Side-chain swaps in a minibinder against pimeloyl-ACP methyl ester carboxylesterase

The target is pimeloyl-ACP methyl ester carboxylesterase from Pseudomonadota: MFSMTRSMINQNSESSQLARKSSSFSGSGMADLTAAVDNPPKWLHEAMQVPREEGFVTVDGCDIRYFRWGDRTKPSIIMLHGFLAHSRCWAFIAPFLAEHYHVVAYDMSGMGDSGKRDAYPIEVRIDELLGVTEQTGLFGHESKPTIIAHSYGGQVAVSAVHEHPDKFAGMIICDLMIMRPSVLEANAEKFKPPGNQNASRPNRVYPDYPTAKGRFVLAPPQKVEVPELFDFMAFHSLREVDGGWQWKFDPGVFRREPGFETKWAKTGERVVSAPGRKAVIYGKKSYLFNDDSAAYLTELIDELEQMPFPIIDIPDARHHLMLDQPIALLTALKTVLAVWK

The starting binder has 92 residues: GRDTLDEIFMLVYFLIFFNSYQFKYIKAVPAEGDEDEDDAITVILRSADTGELWVLIFIRDEDGEYTEVPLTEEEFEEVDEFLDENERVFML

Folding the sequences together gives this model.
Amino acid sequence: MFSMTRSMINQNSESSQLARKSSSFSGSGMADLTAAVDNPPKWLHEAMQVPREEGFVTVDGCDIRYFRWGDRTKPSIIMLHGFLAHSRCWAFIAPFLAEHYHVVAYDMSGMGDSGKRDAYPIEVRIDELLGVTEQTGLFGHESKPTIIAHSYGGQVAVSAVHEHPDKFAGMIICDLMIMRPSVLEANAEKFKPPGNQNASRPNRVYPDYPTAKGRFVLAPPQKVEVPELFDFMAFHSLREVDGGWQWKFDPGVFRREPGFETKWAKTGERVVSAPGRKAVIYGKKSYLFNDDSAAYLTELIDELEQMPFPIIDIPDARHHLMLDQPIALLTALKTVLAVWK
Amino acid sequence: GRDTLDEIFMLVYFLIFFNSYQFKYIKAVPAEGDEDEDDAITVILRSADTGELWVLIFIRDEDGEYTEVPLTEEEFEEVDEFLDENERVFML
């Protein structure tokens, strides 16, 4: 092995103006695709031709990148990405949902094209979800919106439905880390960090795009099943800066807020006890949610006397299931949504 | 086996989310003929709070058990130079 607006808010003018500005951008995902991928397969090309609006909304002083598909009069879906990812992880799935839904995906602050904040506590993540949902018009349908979330985005979804039980119809959680407490305890004592000092570091600037892309990896490690989707995600995770190319995320997203670890330790219980409709989808080969995790949730449903909900594995998928089995994931999502109508 | 790999990567995610570590490097050397098994795994993390490095090296034995292999002081001193050439950028 060895030898990087309420004080100033006019209720009718600023909110309406931001929503109008956001909806004035129209086009498709084709520019994003062609910037990142040579000779895409037909299905990906077709997905990216579906009409898409894009823009920014401001939530608590931070500009939040969003993308929107589908007719505004249809039932609402809001889509959440994982840690250090971005909303474009849904860009080849959302167009297919848009036939029957009004769909929005957004970049959490400190990630993707969105602005940065001084801190990213879970309350900030919940406020962003609510603010984007409101300002893109997703609360305007007679049905409440459904959340679809991947990985870390699932923690945001679970927290949001607990804090705002009347705002959402339900959530579909894709490969959120959930482990039996005995598994967590067995390993936690072995790997304690040595100390604590504040030493946040800037992202490295790479001299050219091939160098930067060569450093891009999925974590946990997994086989790259669809190189075009990997290339697409890698390209849109980096930006050109003076002197080269730099990772888009804010390093500050790694700083922890008090109580964060308690929420992760109770994730299984929080999913099972969450208000509204629920479904869990996971990669059969995922390291972060496996068959024991599914068994643990089933046990919790019984122990906590909760209503059963779908727990669906995607064969041959790992943690980044939209990147390796996108069509199977799409089919599972459509099936759950159809049953919930 | 696979359960041990699951435990290692779950613990790495625990370190990231619960203990403010950032991924700097991961290398998995796959077992011949089995994509779900690895012969060796190296993980390098850096504390976002302190800047301190944590290097985790696991080697799979004949029984399928992973054993952590410690770095020597000389090897540990070389980690920053290694990262200059090899660190990765991760999507989680």
């Amino acid at each position: 092995m060895f030898s990087m607006t309420r004080s100033m808010i006019n209720q009718n003018s600023e909110s309406s103006q931001l929503a109008r500005k956001s909806s004035s951008f129209s086009g498709s995902g084709m520019a994003d695709l062609t910037a990142a991928v040579d000779n895409p397969p037909k299905w990906l090309h077709e997905a990216m031709q579906v009409p898409r609006e894009e823009g920014f909304v401001t939530v608590d002083g931070c500009d939040i990148r969003y993308f929107r598909w589908g007719d505004r009069t249809k039932p609402s879906i809001i889509m959440l990405h994982g840690f250090l990812a971005h909303s474009r992880c849904w860009a080849f799935i959302a167009p297919f949902l848009a036939e029957h839904y009004h769909v929005v995906a957004y970049d959490m602050s400190g990630m993707g094209d969105s602005g940065k904040r001084d801190a990213y506590p879970i309350e900030v993540r919940i406020d962003e979800l609510l603010g984007v949902t409101e300002q893109t018009g997703l609360f305007g349908h007679e049905s409440k919106p459904t959340i679809i979330a991947h990985s870390y985005g699932g923690q945001v979804a679970v927290s949001a439905v607990h804090e705002h039980p009347d705002k959402f119809a339900g959530m579909i959680i894709c490969d959120l880390m959930i482990m039996r407490p005995s598994v967590l305890e067995a390993n936690a004592e072995k790997f304690k960090p040595p100390g604590n000092q504040n030493a946040s570091r800037p992202n490295r600037v790479y001299p050219d795009y091939p160098t930067a892309k060569g450093r891009f990896v999925l974590a946990p490690p997994q086989k790259v099943e669809v190189p075009e989707l990997f290339d697409f995600m890698a390209f849109h995770s980096l930006r050109e800066v003076d002197g080269g190319w730099q990772w888009k995320f804010d390093p500050g997203v790694f700083r922890r807020e008090p109580g964060f670890e308690t929420k992760w330790a109770k994730t299984g219980e929080r999913v099972v006890s969450a208000p509204g409709r629920k479904a869990v989808i996971y990669g059969k080969k995922s390291y972060l949610f496996n068959d024991d995790s599914a068994a643990y949730l089933t046990e919790l449903i019984d122990e906590l006397e909760q209503m059963p909900f779908p727990i669906i594995d995607i064969p041959d998928a790992r943690h980044h299931l939209m990147l390796d089995q996108p069509i199977a994931l799409l089919t599972a999502l459509k099936t759950v949504l159809a049953v919930w109508k | 086996g696979r359960d041990t790999l699951d435990e290692i990567f779950m613990l790495v995610y625990f370190l990231i989310f619960f203990n403010s570590y950032q991924f700097k490097y991961i290398k998995a050397v796959p077992a011949e003929g089995d994509e779900d098994e690895d012969d060796a795994i190296t993980v390098i993390l850096r504390s976002a709070d302190t800047g301190e490095l944590w290097v985790l090296i696991f080697i799979r034995d004949e029984d399928g058990e992973y054993t952590e292999v410690p770095l020597t002081e000389e090897e540990f001193e070389e980690v920053d130079e290694f990262l200059d050439e090899n660190e990765r950028v991760f999507m989680l």

The binder's first helix lies across the target from Tyr287 to Phe191 and Trp264, while its last strand pairs with the target backbone from Arg215 to Ala219. All structures and outcomes here are computed predictions, not measurements. Each candidate is built on the best design so far, called the template, and compared with it.

1. What does F82I do in the binder's second helix? The swap is predicted to be harmless, and the template stays. Neither phenylalanine nor isoleucine keeps steady contact with the target, which probably explains the indifference.

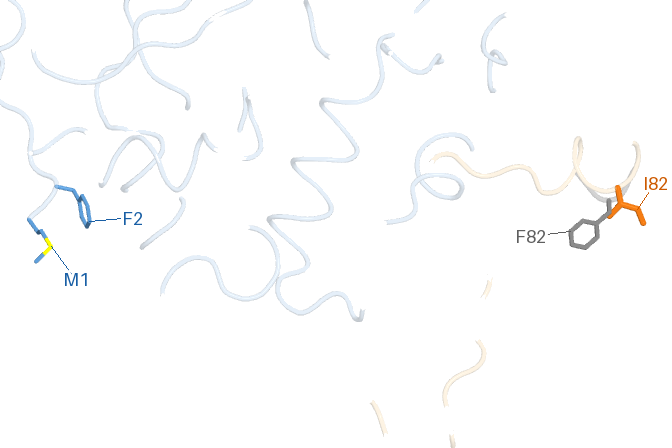
Binder swap F82I, with the old side chain gray, the new one orange, and target Met1 and Phe2 blue. Dashes in these pictures mark polar contacts in a single prediction; the text goes by what most predictions agree on, which may be fewer bonds.

2. Does it matter if L5V shortens a side chain early in the first helix? The modelled interface holds level, so leucine stays. Both residues rest against target Tyr287, suggesting that a smaller hydrophobic group suffices.

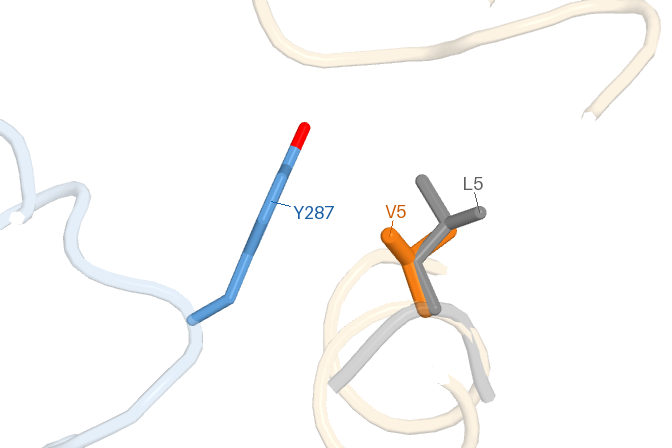
Binder swap L5V with target Tyr287.

3. What happens when M10D puts a charge in the same helix? The candidate is expected to bind about as well as the template, which stands. Aspartate keeps methionine's contact with target Met179 and adds Val183. Binder Phe17 and Phe18 reach target Met177, but binder Tyr13 loses its hydrogen bond to the backbone of target Ala219, among other shifts. Gains and losses may cancel.

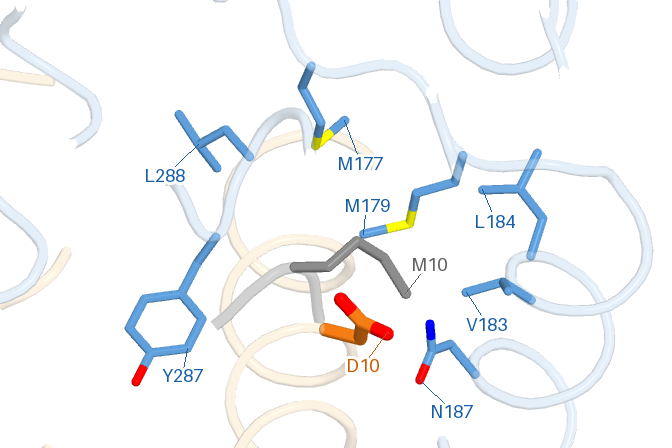
Binder swap M10D with target residues including Met177, Met179 and Val183.

4. And an aspartate one position along, L11D? This too is predicted to be harmless, and is not carried forward. Leucine touches target Asn187 and Phe191; aspartate keeps Phe191 and forms a salt bridge with target Lys190. The charge pair may simply offset the lost hydrophobic surface.

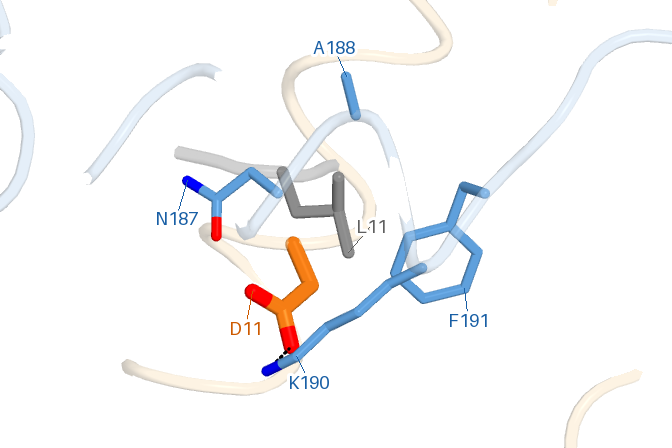
Binder swap L11D with target Asn187, Lys190 and Phe191.

5. How does D49N, which neutralizes a binder loop residue, fare? The modelled interface improves, and this candidate becomes the template. Aspartate lies against target Gln197 and shares a backbone hydrogen bond with Ala199, whereas asparagine only grazes target Asn198, Arg255 and Arg256. That hardly explains the gain, though new contacts elsewhere may contribute: binder Phe9 with target Pro220, and binder Asp36 with target Lys285.

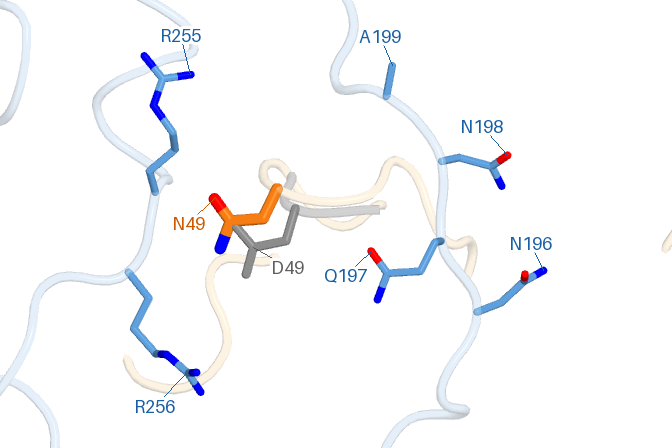
Binder swap D49N with target Gln197, Asn198, Ala199, Arg255 and Arg256.

6. What follows when F90A removes a ring from the last strand? The swap is predicted to be helpful and is kept. Alanine touches target Val217 and Ala219, as phenylalanine does, so the ring appears dispensable. Less bulk might let the paired strands settle more easily, but no new contact accounts for the benefit.

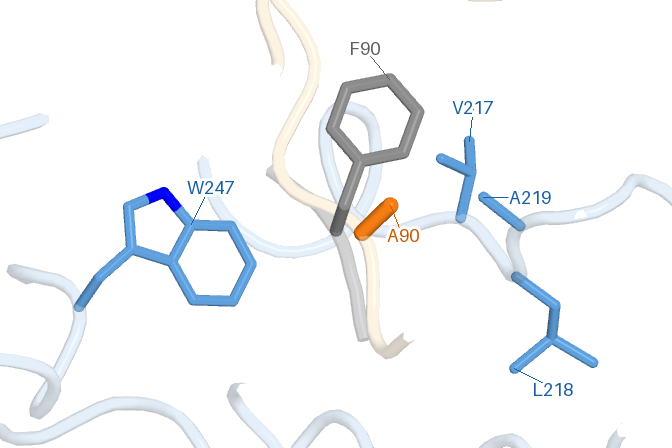
Binder swap F90A with target Val217, Ala219 and Trp247.

7. Back in the first helix, what comes of D6S? This candidate is expected to be a stronger binder and takes over as the template. Serine preserves aspartate's contact with target Tyr287 and its hydrogen bond to target Asn290, and adds a hydrogen bond to the Tyr287 backbone. A small hydroxyl that can both donate and accept may suit this spot, even though binder Asp38 loses its own bond to that tyrosine.

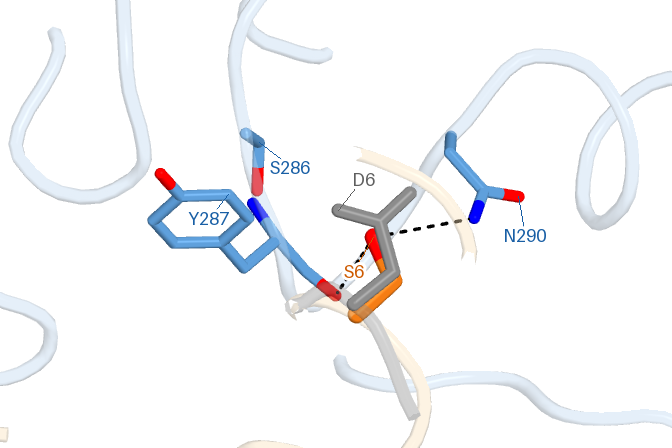
Binder swap D6S with target Ser286, Tyr287 and Asn290.

8. What about L15P in the first helix together with E68D in the fourth strand? The modelled interface deteriorates sharply, and neither swap is kept. In the template, Leu15 leans on target Phe191 and Glu68 has no steady partner on the target. The candidate cannot be placed reliably, leaving no contacts to compare. Proline, which lacks the backbone NH a helix relies on, is the likelier cause, but the swaps are not tested separately.

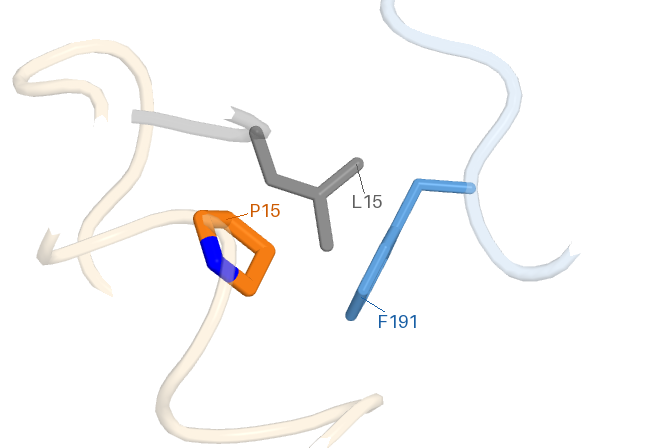
Binder swap L15P with target Phe191.

9. Which way does F23L, in the first strand, move things? It is predicted to be helpful and joins the template. Phenylalanine sits against target Ala219, while leucine only brushes Ala219 and Phe254. The smaller residue may let other parts adjust: binder Ile26 now meets target Ala219, binder Asn19 meets target Phe191, and binder Asn49 hydrogen-bonds to the backbone of target Gly195.

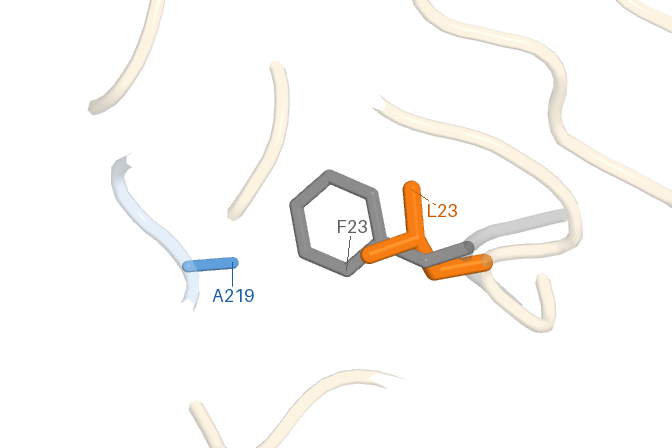
Binder swap F23L with target Ala219.

10. Do S20G, in a loop, and L92I, at the binder's tail, make a difference? Predicted binding is about the same, and the template stands. Glycine gives up serine's hydrogen bond to the backbone of target Arg256, but binder Asn49 gains one there, perhaps compensating. Isoleucine, like leucine, touches target Phe83 and bonds through its backbone to target Phe83 and Ser151.

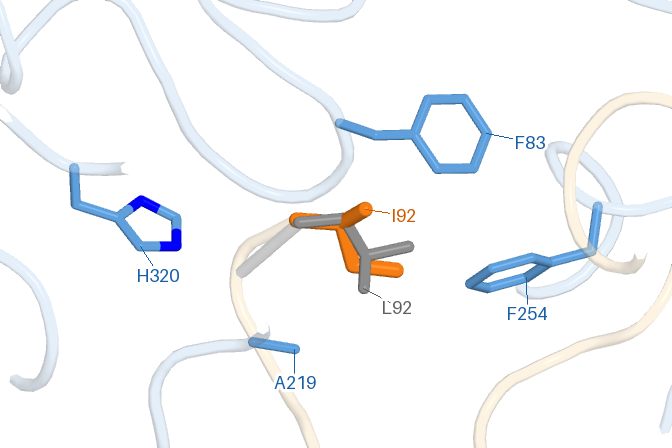
Binder swap L92I with target Phe83, Ala219, Phe254 and His320.

11. Suppose F18N takes a ring from the first helix while D38Y adds one to a loop: what then? The modelled interface improves, and both swaps enter the template. Phenylalanine contacts target Glu261 and Trp264; asparagine stays against Glu261 and hydrogen-bonds to its backbone, while binder Phe14 picks up Trp264. Where aspartate only skims target Tyr287, tyrosine rests against it and hydrogen-bonds to the backbone of target Pro221. Binder Glu35 also gains a salt bridge with target Arg318. Either swap, or both, could be responsible.

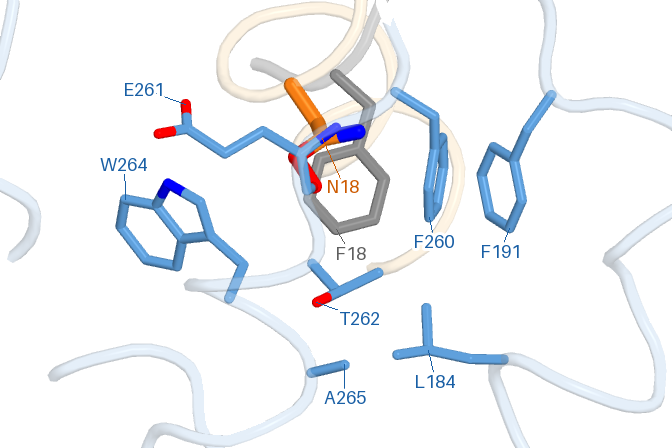
Binder swap F18N with target residues including Glu261 and Trp264.

12. How does the third strand respond to W54E? The candidate is expected to be neither a stronger nor a weaker binder, so tryptophan stays. Its ring lies along target Lys190, which glutamate scarcely reaches. A new salt bridge from binder Glu68 to that lysine may make up the difference.

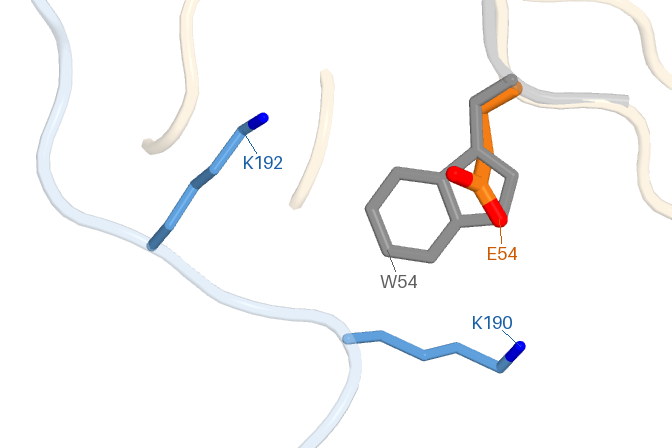
Binder swap W54E with target Lys190 and Lys192.

13. What is the effect of R88N, just before the last strand? The modelled interface is little changed, and the template remains. Arginine and asparagine both contact target Arg215 and Val217, so neither length nor positive charge seems essential here.

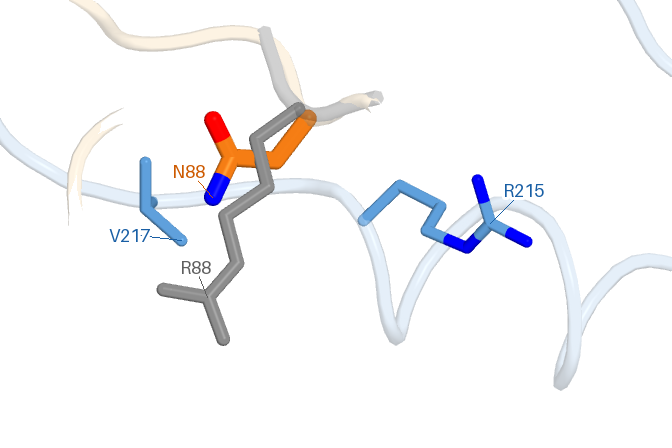
Binder swap R88N with target Arg215 and Val217.

14. What does a larger side chain, L5W, do in the first helix? It is predicted to be harmless, with no benefit to carry forward. Tryptophan meets target Tyr287, as leucine and valine do, while contacts elsewhere come and go. The position seems to accept hydrophobic residues of very different sizes.

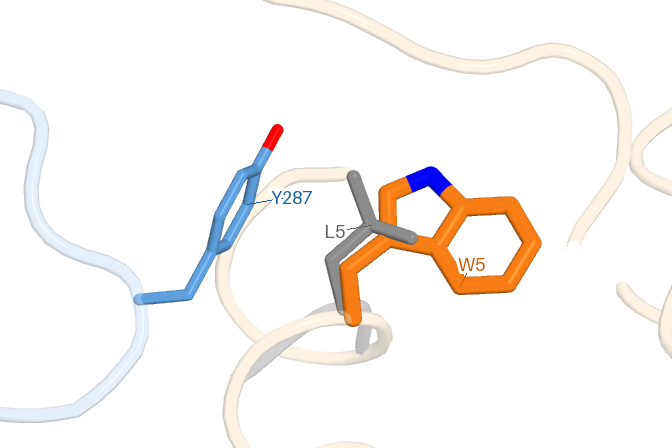
Binder swap L5W with target Tyr287.

The best design overall carries D6S, F18N, F23L, D38Y, D49N and F90A, and is expected to be a far stronger binder than the start: GRDTLSEIFMLVYFLIFNNSYQLKYIKAVPAEGDEDEYDAITVILRSANTGELWVLIFIRDEDGEYTEVPLTEEEFEEVDEFLDENERVAML

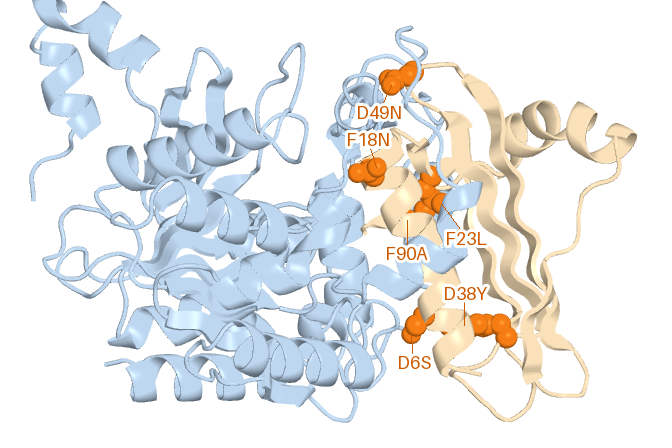
The final complex, with the target pale blue, the binder pale orange, and side chains that differ from the start as orange spheres.

The predictions favor an unbroken first helix with a hydrophobic face: binder Phe9, Tyr13, Phe14, Leu15 and Phe17 together cover target Tyr287, Pro220, Phe191, Trp264 and Phe83. They also retain the strand pairing in which binder Val89 and Met91 bond to the backbone of target Arg215, Val217 and Ala219 while making hydrophobic contacts with their side chains.

Around these anchors, they favor binder side chains that can hydrogen-bond to the target backbone: serine at 6, asparagine at 49 and, as a pair, asparagine at 18 with tyrosine at 38. Acidic binder residues at 35, 36, 84 and 87 complement target Lys285, Arg318 and Arg204 in the model. Binder positions 5, 10, 11, 54, 82 and 88 tolerate the swaps tried, as do 20 and 92 together. The predictions argue against phenylalanine at 23 and 90, where leucine and alanine respectively do better, and probably against proline within the contact helix.